Antibody mutations against the chaperone SpaK

The target was SpaK, a type III secretion system chaperone from Pseudomonadota.

Target sequence: MSEKMDDQSHSLGRSLNSVTYSPLSFSQNIHHELSSLVRDALTELGVSDQLLHGFDSHSTIAIDLNEGLSINISLVDDRLFIWSFIPIGEELLIDNARHIMPVLTTVMEYVETGHLTLGKCNDGFELKALINPGALLENKFSEVIYGFYGALKIVSSHR

Starting antibody Fv, numbered sequentially along each chain: VH: QVQLVESGGVVVQPGGSLRLSCAASGFTFSSSHMHWVRQAPGKGLEWVSLILKNGLFEHYSDSVKGRFTISRDNSKNSLYLQMNSLRTEDTALYYCAKSSSGSSSFFALDAWGQGTLVTVSS VL: QSVLTQPPSASGTPGQRVTISCSGSSADSGVGRVNWYQHLPGTAPKLLIYSNNKRPSGVPDRFSGSKSGTSASLAISGLQSEDEADYYCAAPYQLFDYVFGGGTKLTVL

Predicted starting complex, target first:
Amino acid sequence: MSEKMDDQSHSLGRSLNSVTYSPLSFSQNIHHELSSLVRDALTELGVSDQLLHGFDSHSTIAIDLNEGLSINISLVDDRLFIWSFIPIGEELLIDNARHIMPVLTTVMEYVETGHLTLGKCNDGFELKALINPGALLENKFSEVIYGFYGALKIVSSHR
Amino acid sequence: QVQLVESGGVVVQPGGSLRLSCAASGFTFSSSHMHWVRQAPGKGLEWVSLILKNGLFEHYSDSVKGRFTISRDNSKNSLYLQMNSLRTEDTALYYCAKSSSGSSSFFALDAWGQGTLVTVSS
Amino acid sequence: QSVLTQPPSASGTPGQRVTISCSGSSADSGVGRVNWYQHLPGTAPKLLIYSNNKRPSGVPDRFSGSKSGTSASLAISGLQSEDEADYYCAAPYQLFDYVFGGGTKLTVL
């Protein structure tokens, strides 16, 4: 369920006459533009308007994969994340390391750090990437989503 | 010049298996996402499957999911379709197609082969 | 029922403008940017329009595309006899699928 926020406030931090820059106001303007780019890219791939309605600078869109997993696309201030929670135990992850490690060590385009990260959390693991917004500007966001999904399928495979 | 040449289409019995190949030339194969599209006799085009340029993501239409496997070998500039548990409705001309490179649409198939005919018949 | 619906046929005379429709289901159909393909009998399909309204290099500007909501249209102005072909719309569907319309056979009278 995506959060719906009407972040219509904005302009105070964009005053040209004040070199003083409010971090919140500037962040809201950047995230509004970024959120529009994300919505446009997802609309182009056939994501329904209902899911996209209200997506803003502090929202997450969850795309269900029919396998009990989801791909989550989140904005947090000026940062664009793609991530998924994988409800797998550490022993099963280690048992599959031969298949997982090549995914984690492969460079992925438009990932700011170059690679996906896999982090332990309370009830499993989180596969995550910070996405360079150039993916949206270059019309490459679909490649990022599909690459992430491919990686997710490998990491989440059970044996 | 971009060229895609499919091969391996033959007559096969229901329940049989068949592997199609597509040889690519004239472009950087490892930079292109690849698709299979088919056309049954007297019918329209039907998308079958895609595979990303790095081979990490594969996706299938519901009509073939679980029976067909797409794969690629970037060192041989080749795309493959392994077809198992074939049915008479799989009878079709099978095309290999590539995505546009650069900033174009991911699903824009800007080069196609001439197709290879698969006939599933008893 | 097909996700993308096209009329099975269309016709026109040389010099005319013909439009071919491509309709998704209801407003929440999950249909993304539309591509159009021309398929001449005995040849490979050819990309005519991508991303709703963009033309690849080498496609004449008398071919144009548009999309409004879940409905798309291919327009061919200055119709020529060589335009007689099958035309298919296709689009991403619910993110990961790619779907083709049923095709429209265009006859140039």

Every structure and effect described here was computed, and none rests on a binding measurement.

The first mutant had tryptophan in place of VH Phe106, in CDR-H3, and predicted affinity fell. Phenylalanine had rested against Glu143 and Tyr146 on a target helix. The larger ring kept Tyr146 but traded Glu143 for Ser142. VH Glu58 gained a salt bridge to target Lys153, while VH Lys53 lost one to target Glu109 and VH Gly102 lost its backbone hydrogen bond to target Lys140. The added bulk may have shifted the fit.

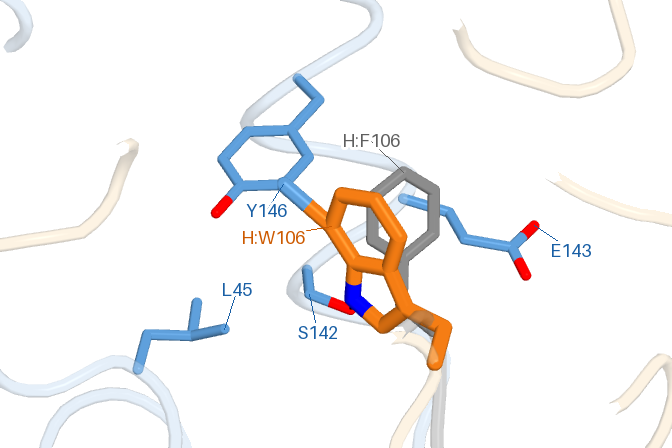
Tryptophan in place of VH Phe106, near target Ser142, Glu143 and Tyr146, with the old side chain gray, the new one orange and target residues blue. These views use one predicted model apiece and draw its polar contacts as dashes; the text follows the consensus of the predictions, so the two can differ.

Next door, histidine in place of VH Phe107 gave a better predicted binder. Phenylalanine had simply leaned on target Tyr146. Histidine, whose smaller ring contains polar nitrogens, kept that contact and added a hydrogen bond to the tyrosine. The gain could have come from that bond or just from shedding the larger ring. This mutant became the running best, and His107 was carried forward.

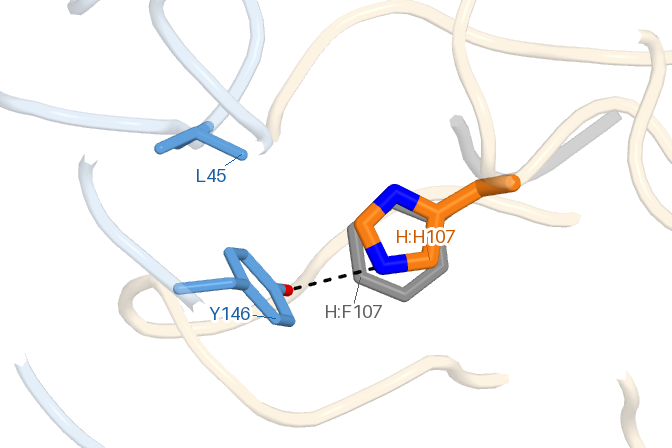
Histidine in place of VH Phe107, with target Leu45 and Tyr146.

In CDR-H2, tryptophan in place of VH Phe57 was computed to be unfavorable. Both rings lay against target Tyr146, Tyr149 and Gly150, so the contacts did not explain the decline. Perhaps phenylalanine already filled the shallow space over the glycine.

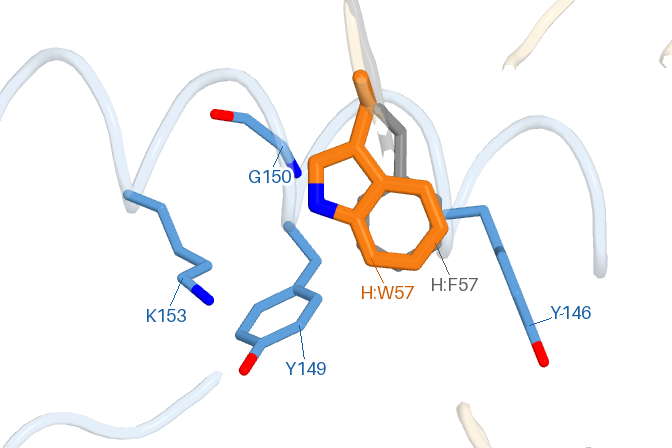
Tryptophan in place of VH Phe57, with target Tyr146, Tyr149, Gly150 and Lys153.

With isoleucine in place of VL Gly32, in CDR-L1, the antibody was far less likely to bind, by the model. Glycine had only grazed the target from Thr43 to Gly46, where a helix gives way to a loop. The mutant could not be placed reliably on the target. There may have been no room for a side chain, or the antibody loop may have needed glycine's unusual backbone freedom.

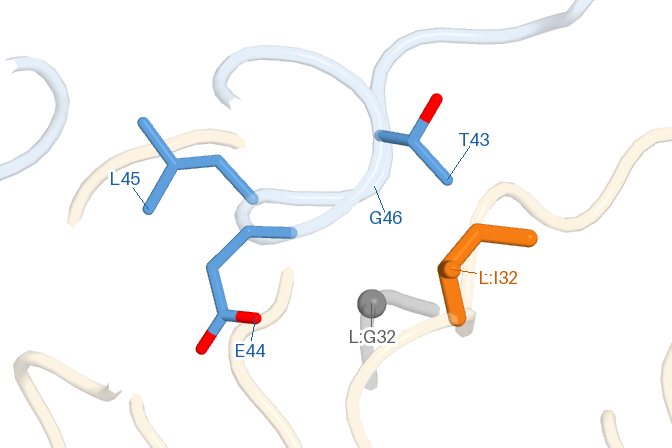
Isoleucine in place of VL Gly32, laid onto the earlier pose beside target Thr43 to Gly46.

Tyrosine in place of VH Phe106 had a negative predicted effect. In the running best, phenylalanine sat against target Ser142, Glu143 and Tyr146, and tyrosine did likewise. VL Leu95 and Phe96 picked up contacts with target Ile145 and Leu65, respectively. However, VH Ser105 lost a hydrogen bond to target Glu44, and VL Arg33 lost a salt bridge to target Asp40. Even an extra hydroxyl seemed hard to accommodate.

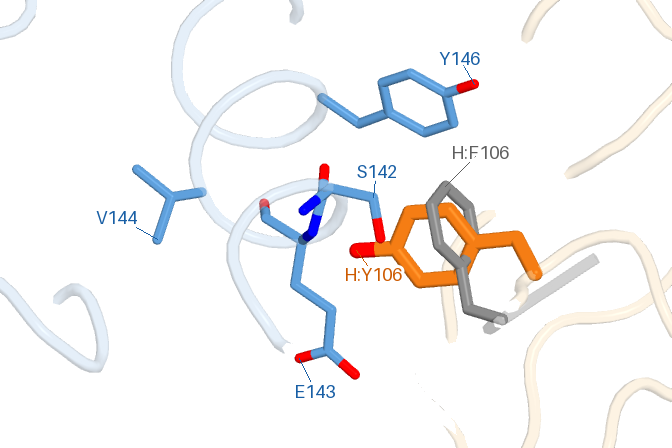
Tyrosine in place of VH Phe106, with target Ser142, Glu143 and Tyr146.

Back in CDR-L1, asparagine in place of VL Gly30 made a poorer predicted binder. Glycine had brushed target Leu45 and Gly46, whereas asparagine brushed only Gly46, and the bond from VH Ser105 to target Glu44 disappeared. Such faint contacts explained little, though the loop may have favored a flexible residue here.

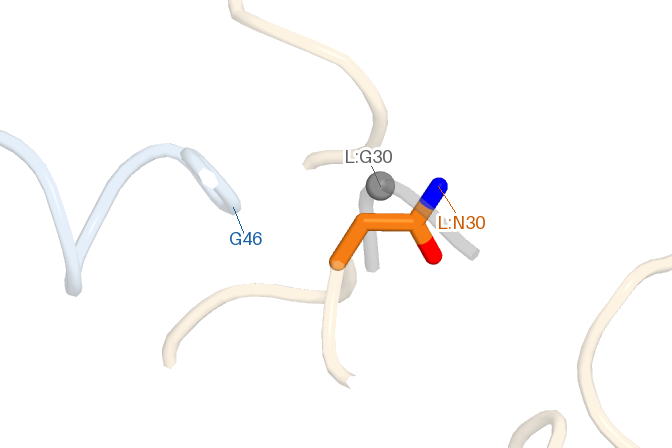
Asparagine in place of VL Gly30, with target Gly46.

Lysine in place of VL Asp97, in CDR-L3, left predicted affinity about the same. Neither residue did more than skim target Tyr146, which probably explained why reversing the charge mattered so little. VH Phe57 gained contact with target Ile154, and VH His59 settled against target Tyr146 and hydrogen-bonded to its backbone, without net benefit. The running best stood.

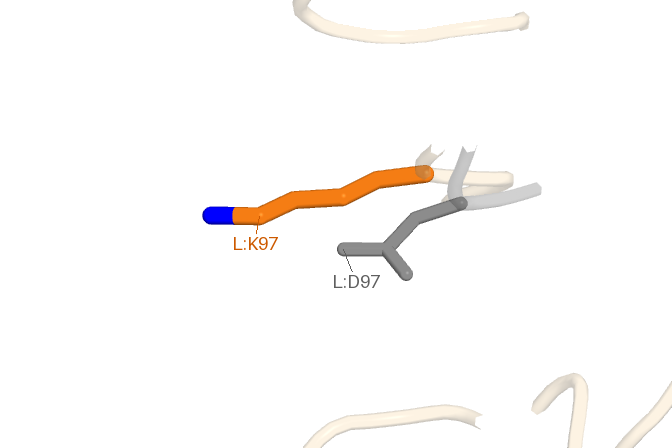
Lysine in place of VL Asp97, with no target residue close enough to be drawn.

Predicted affinity fell sharply with arginine in place of VH Phe106. Arginine met target Ser142, Glu143 and Tyr146, as phenylalanine had, but formed no salt bridge with the glutamate. VH Ser103 gained contact with target Asn139, while VH Ser105 again lost its bond to target Glu44. A likely cost was confining a long, charged side chain without a partner for its charge.

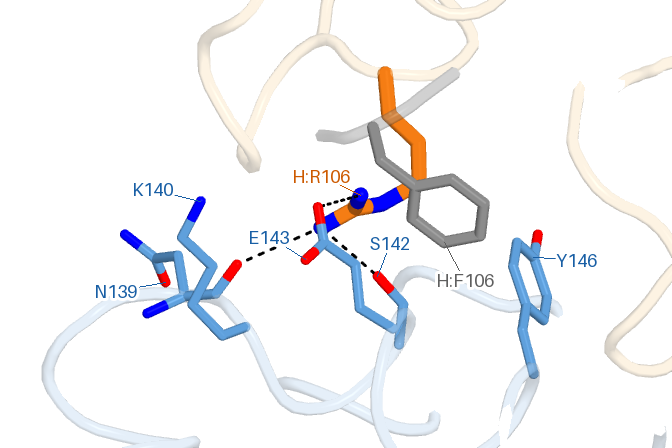
Arginine in place of VH Phe106, with target Lys140, Ser142, Glu143 and Tyr146.

Serine in place of VH Leu52, in CDR-H2, was computed to be roughly neutral. Leucine had pressed against target Tyr146, which the short serine scarcely reached. That tyrosine also lost its contact with VH Leu50 and its hydrogen bond with VH His107, and the VH Ser105 bond went too. In exchange, VH His33, Leu56 and Phe57 gained contacts with target Tyr146, Pro102 and Ile154, respectively. The neighbors may have compensated, but the running best kept leucine.

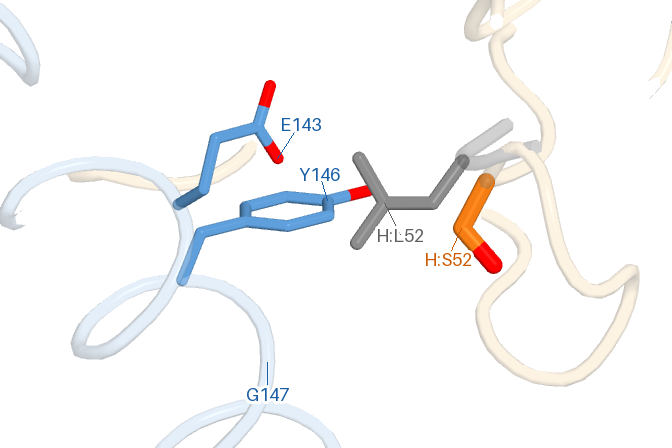
Serine in place of VH Leu52, with target Glu143, Tyr146 and Gly147.

Along the same loop, asparagine in place of VL's partner residue VH Leu56 also had little predicted effect. Leucine had lightly touched target Val103, Thr106, Gly150 and Ile154, while asparagine lightly touched Gly147 and Gly150. VL Leu95 gained target Ile145, VH Phe57 lost target Gly150, and VH Lys53 came near the like-charged target Lys140. The hydrogen bonds from VH Gly102 and Ser105 vanished as well, suggesting that neither was essential. The mutation was not kept.

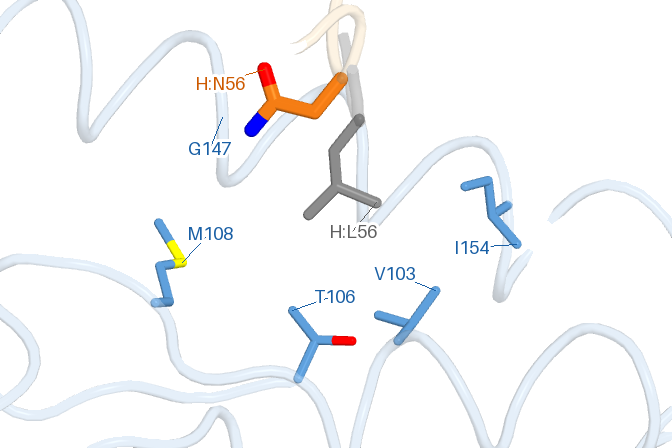
Asparagine in place of VH Leu56, with target Val103, Thr106, Gly147 and Ile154.

With valine in place of VH His107, the antibody was about as likely to bind, by the model. Histidine had both touched and hydrogen-bonded to target Tyr146. Valine made no lasting target contact, and VH Gly102 lost its bond to target Lys140. Histidine's earlier gain therefore probably owed more to removing phenylalanine than to adding a hydrogen bond. The running best retained His107.

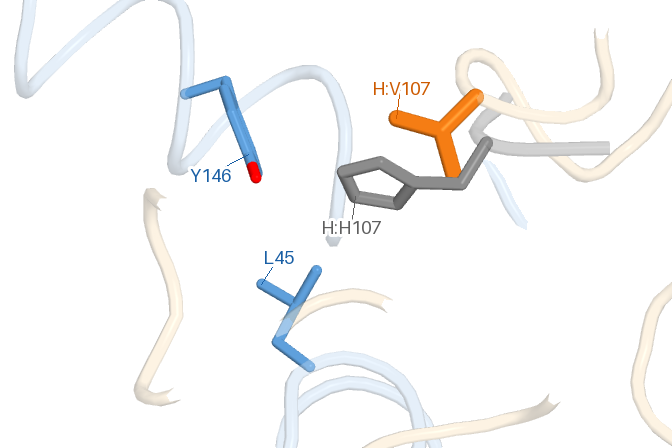
Valine in place of VH His107, with target Leu45 and Tyr146.

Lysine in place of VL Gly32 had a strongly negative predicted effect. Glycine had sat lightly against target Thr43 to Gly46, but with lysine no dependable arrangement of the complex emerged. A positive charge near target Glu44 apparently could not make up for losing glycine.

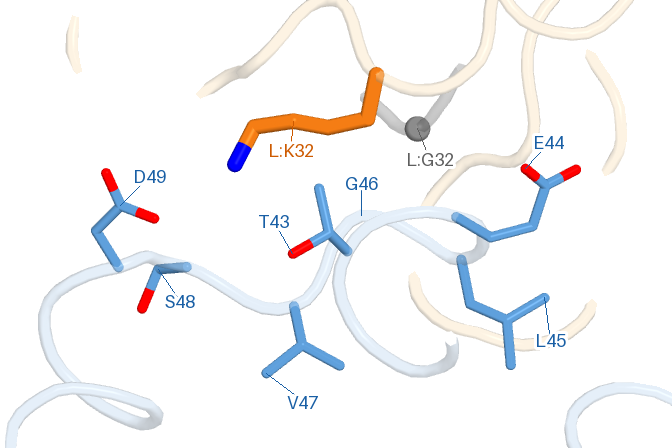
Lysine in place of VL Gly32, laid onto the earlier pose beside target Thr43 to Asp49.

Arginine in place of VL Gly32 gave a much poorer predicted binder. Again, glycine's close approach to the target gave way to an uncertain placement, leaving no contacts to compare. Since hydrophobic and charged replacements fared alike, the likely requirement was glycine's small size or flexibility.

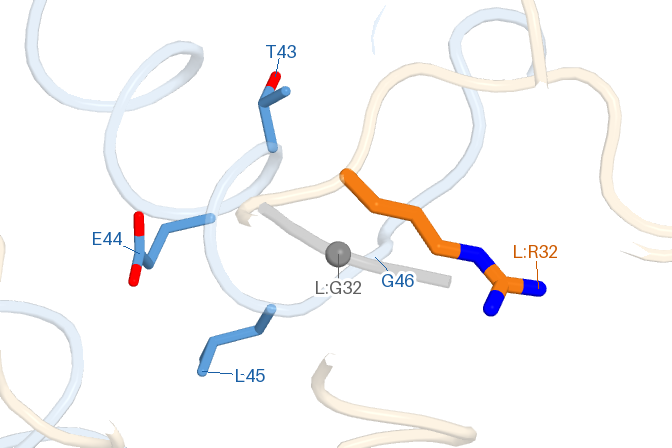
Arginine in place of VL Gly32, laid onto the earlier pose beside target Thr43 to Gly46.

With isoleucine in place of VH Phe106, predicted affinity rose. Isoleucine lay against target Ser142, Glu143 and Tyr146, just as phenylalanine had, so the partners alone did not explain the gain. Set beside tryptophan, tyrosine and arginine, it suggested that a compact, nonpolar side chain fitted this helix face best. This mutant became the running best.

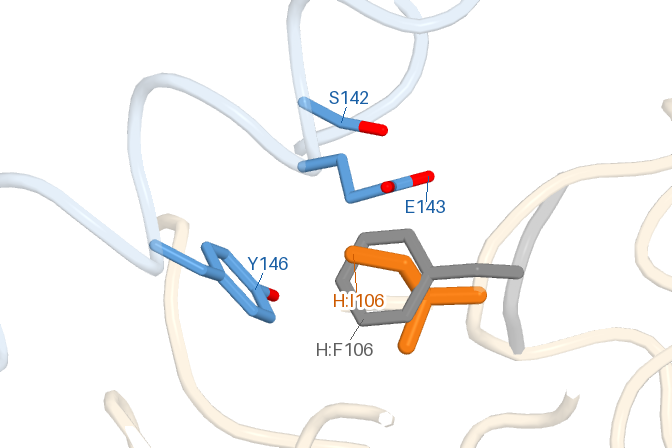
Isoleucine in place of VH Phe106, with target Ser142, Glu143 and Tyr146.

The best design overall thus carried VH Ile106 and His107. It was a far better predicted binder than the starting antibody, and its interface was modelled with confidence.

Final sequence: VH: QVQLVESGGVVVQPGGSLRLSCAASGFTFSSSHMHWVRQAPGKGLEWVSLILKNGLFEHYSDSVKGRFTISRDNSKNSLYLQMNSLRTEDTALYYCAKSSSGSSSIHALDAWGQGTLVTVSS VL: QSVLTQPPSASGTPGQRVTISCSGSSADSGVGRVNWYQHLPGTAPKLLIYSNNKRPSGVPDRFSGSKSGTSASLAISGLQSEDEADYYCAAPYQLFDYVFGGGTKLTVL

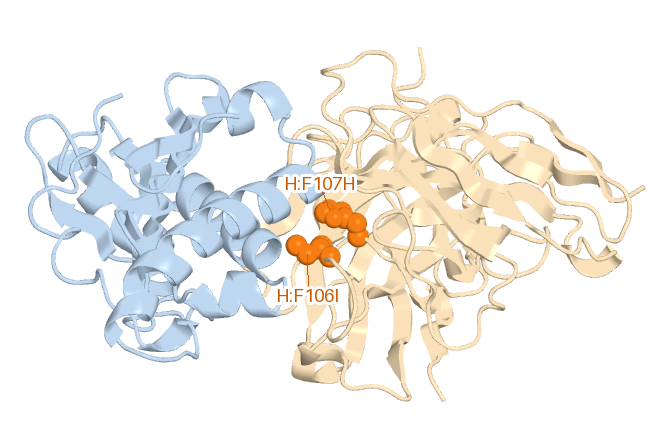
The final complex, with the target pale blue, the antibody pale orange and the side chains that differ from the start as orange spheres.

Taken together, the predictions favored surrounding target Tyr146 with mostly nonpolar side chains: VH Leu50, Leu52, Phe57 and Ile106, and VL Phe96, although Leu52 could give way to serine. They preferred a compact hydrophobic residue at VH 106, phenylalanine over tryptophan at VH 57, and something smaller than phenylalanine at VH 107, where histidine and valine served about equally.

Other contacts persisted but were never tested by mutation. VH His33 hydrogen-bonded to target Glu143, and VH Lys53 paired with target Glu109 and Glu143. VL Arg33 engaged target Asp40 and Glu44, while VL Pro92 and Leu95 covered target Leu45.

The predictions favored keeping glycine at VL 30 and above all at VL 32, and tolerated the changes tried at VH 56 and VL 97. What they argued against was added bulk at VH 57, larger or charged side chains at VH 106, and giving up the glycines beside the end of the target helix at Leu45.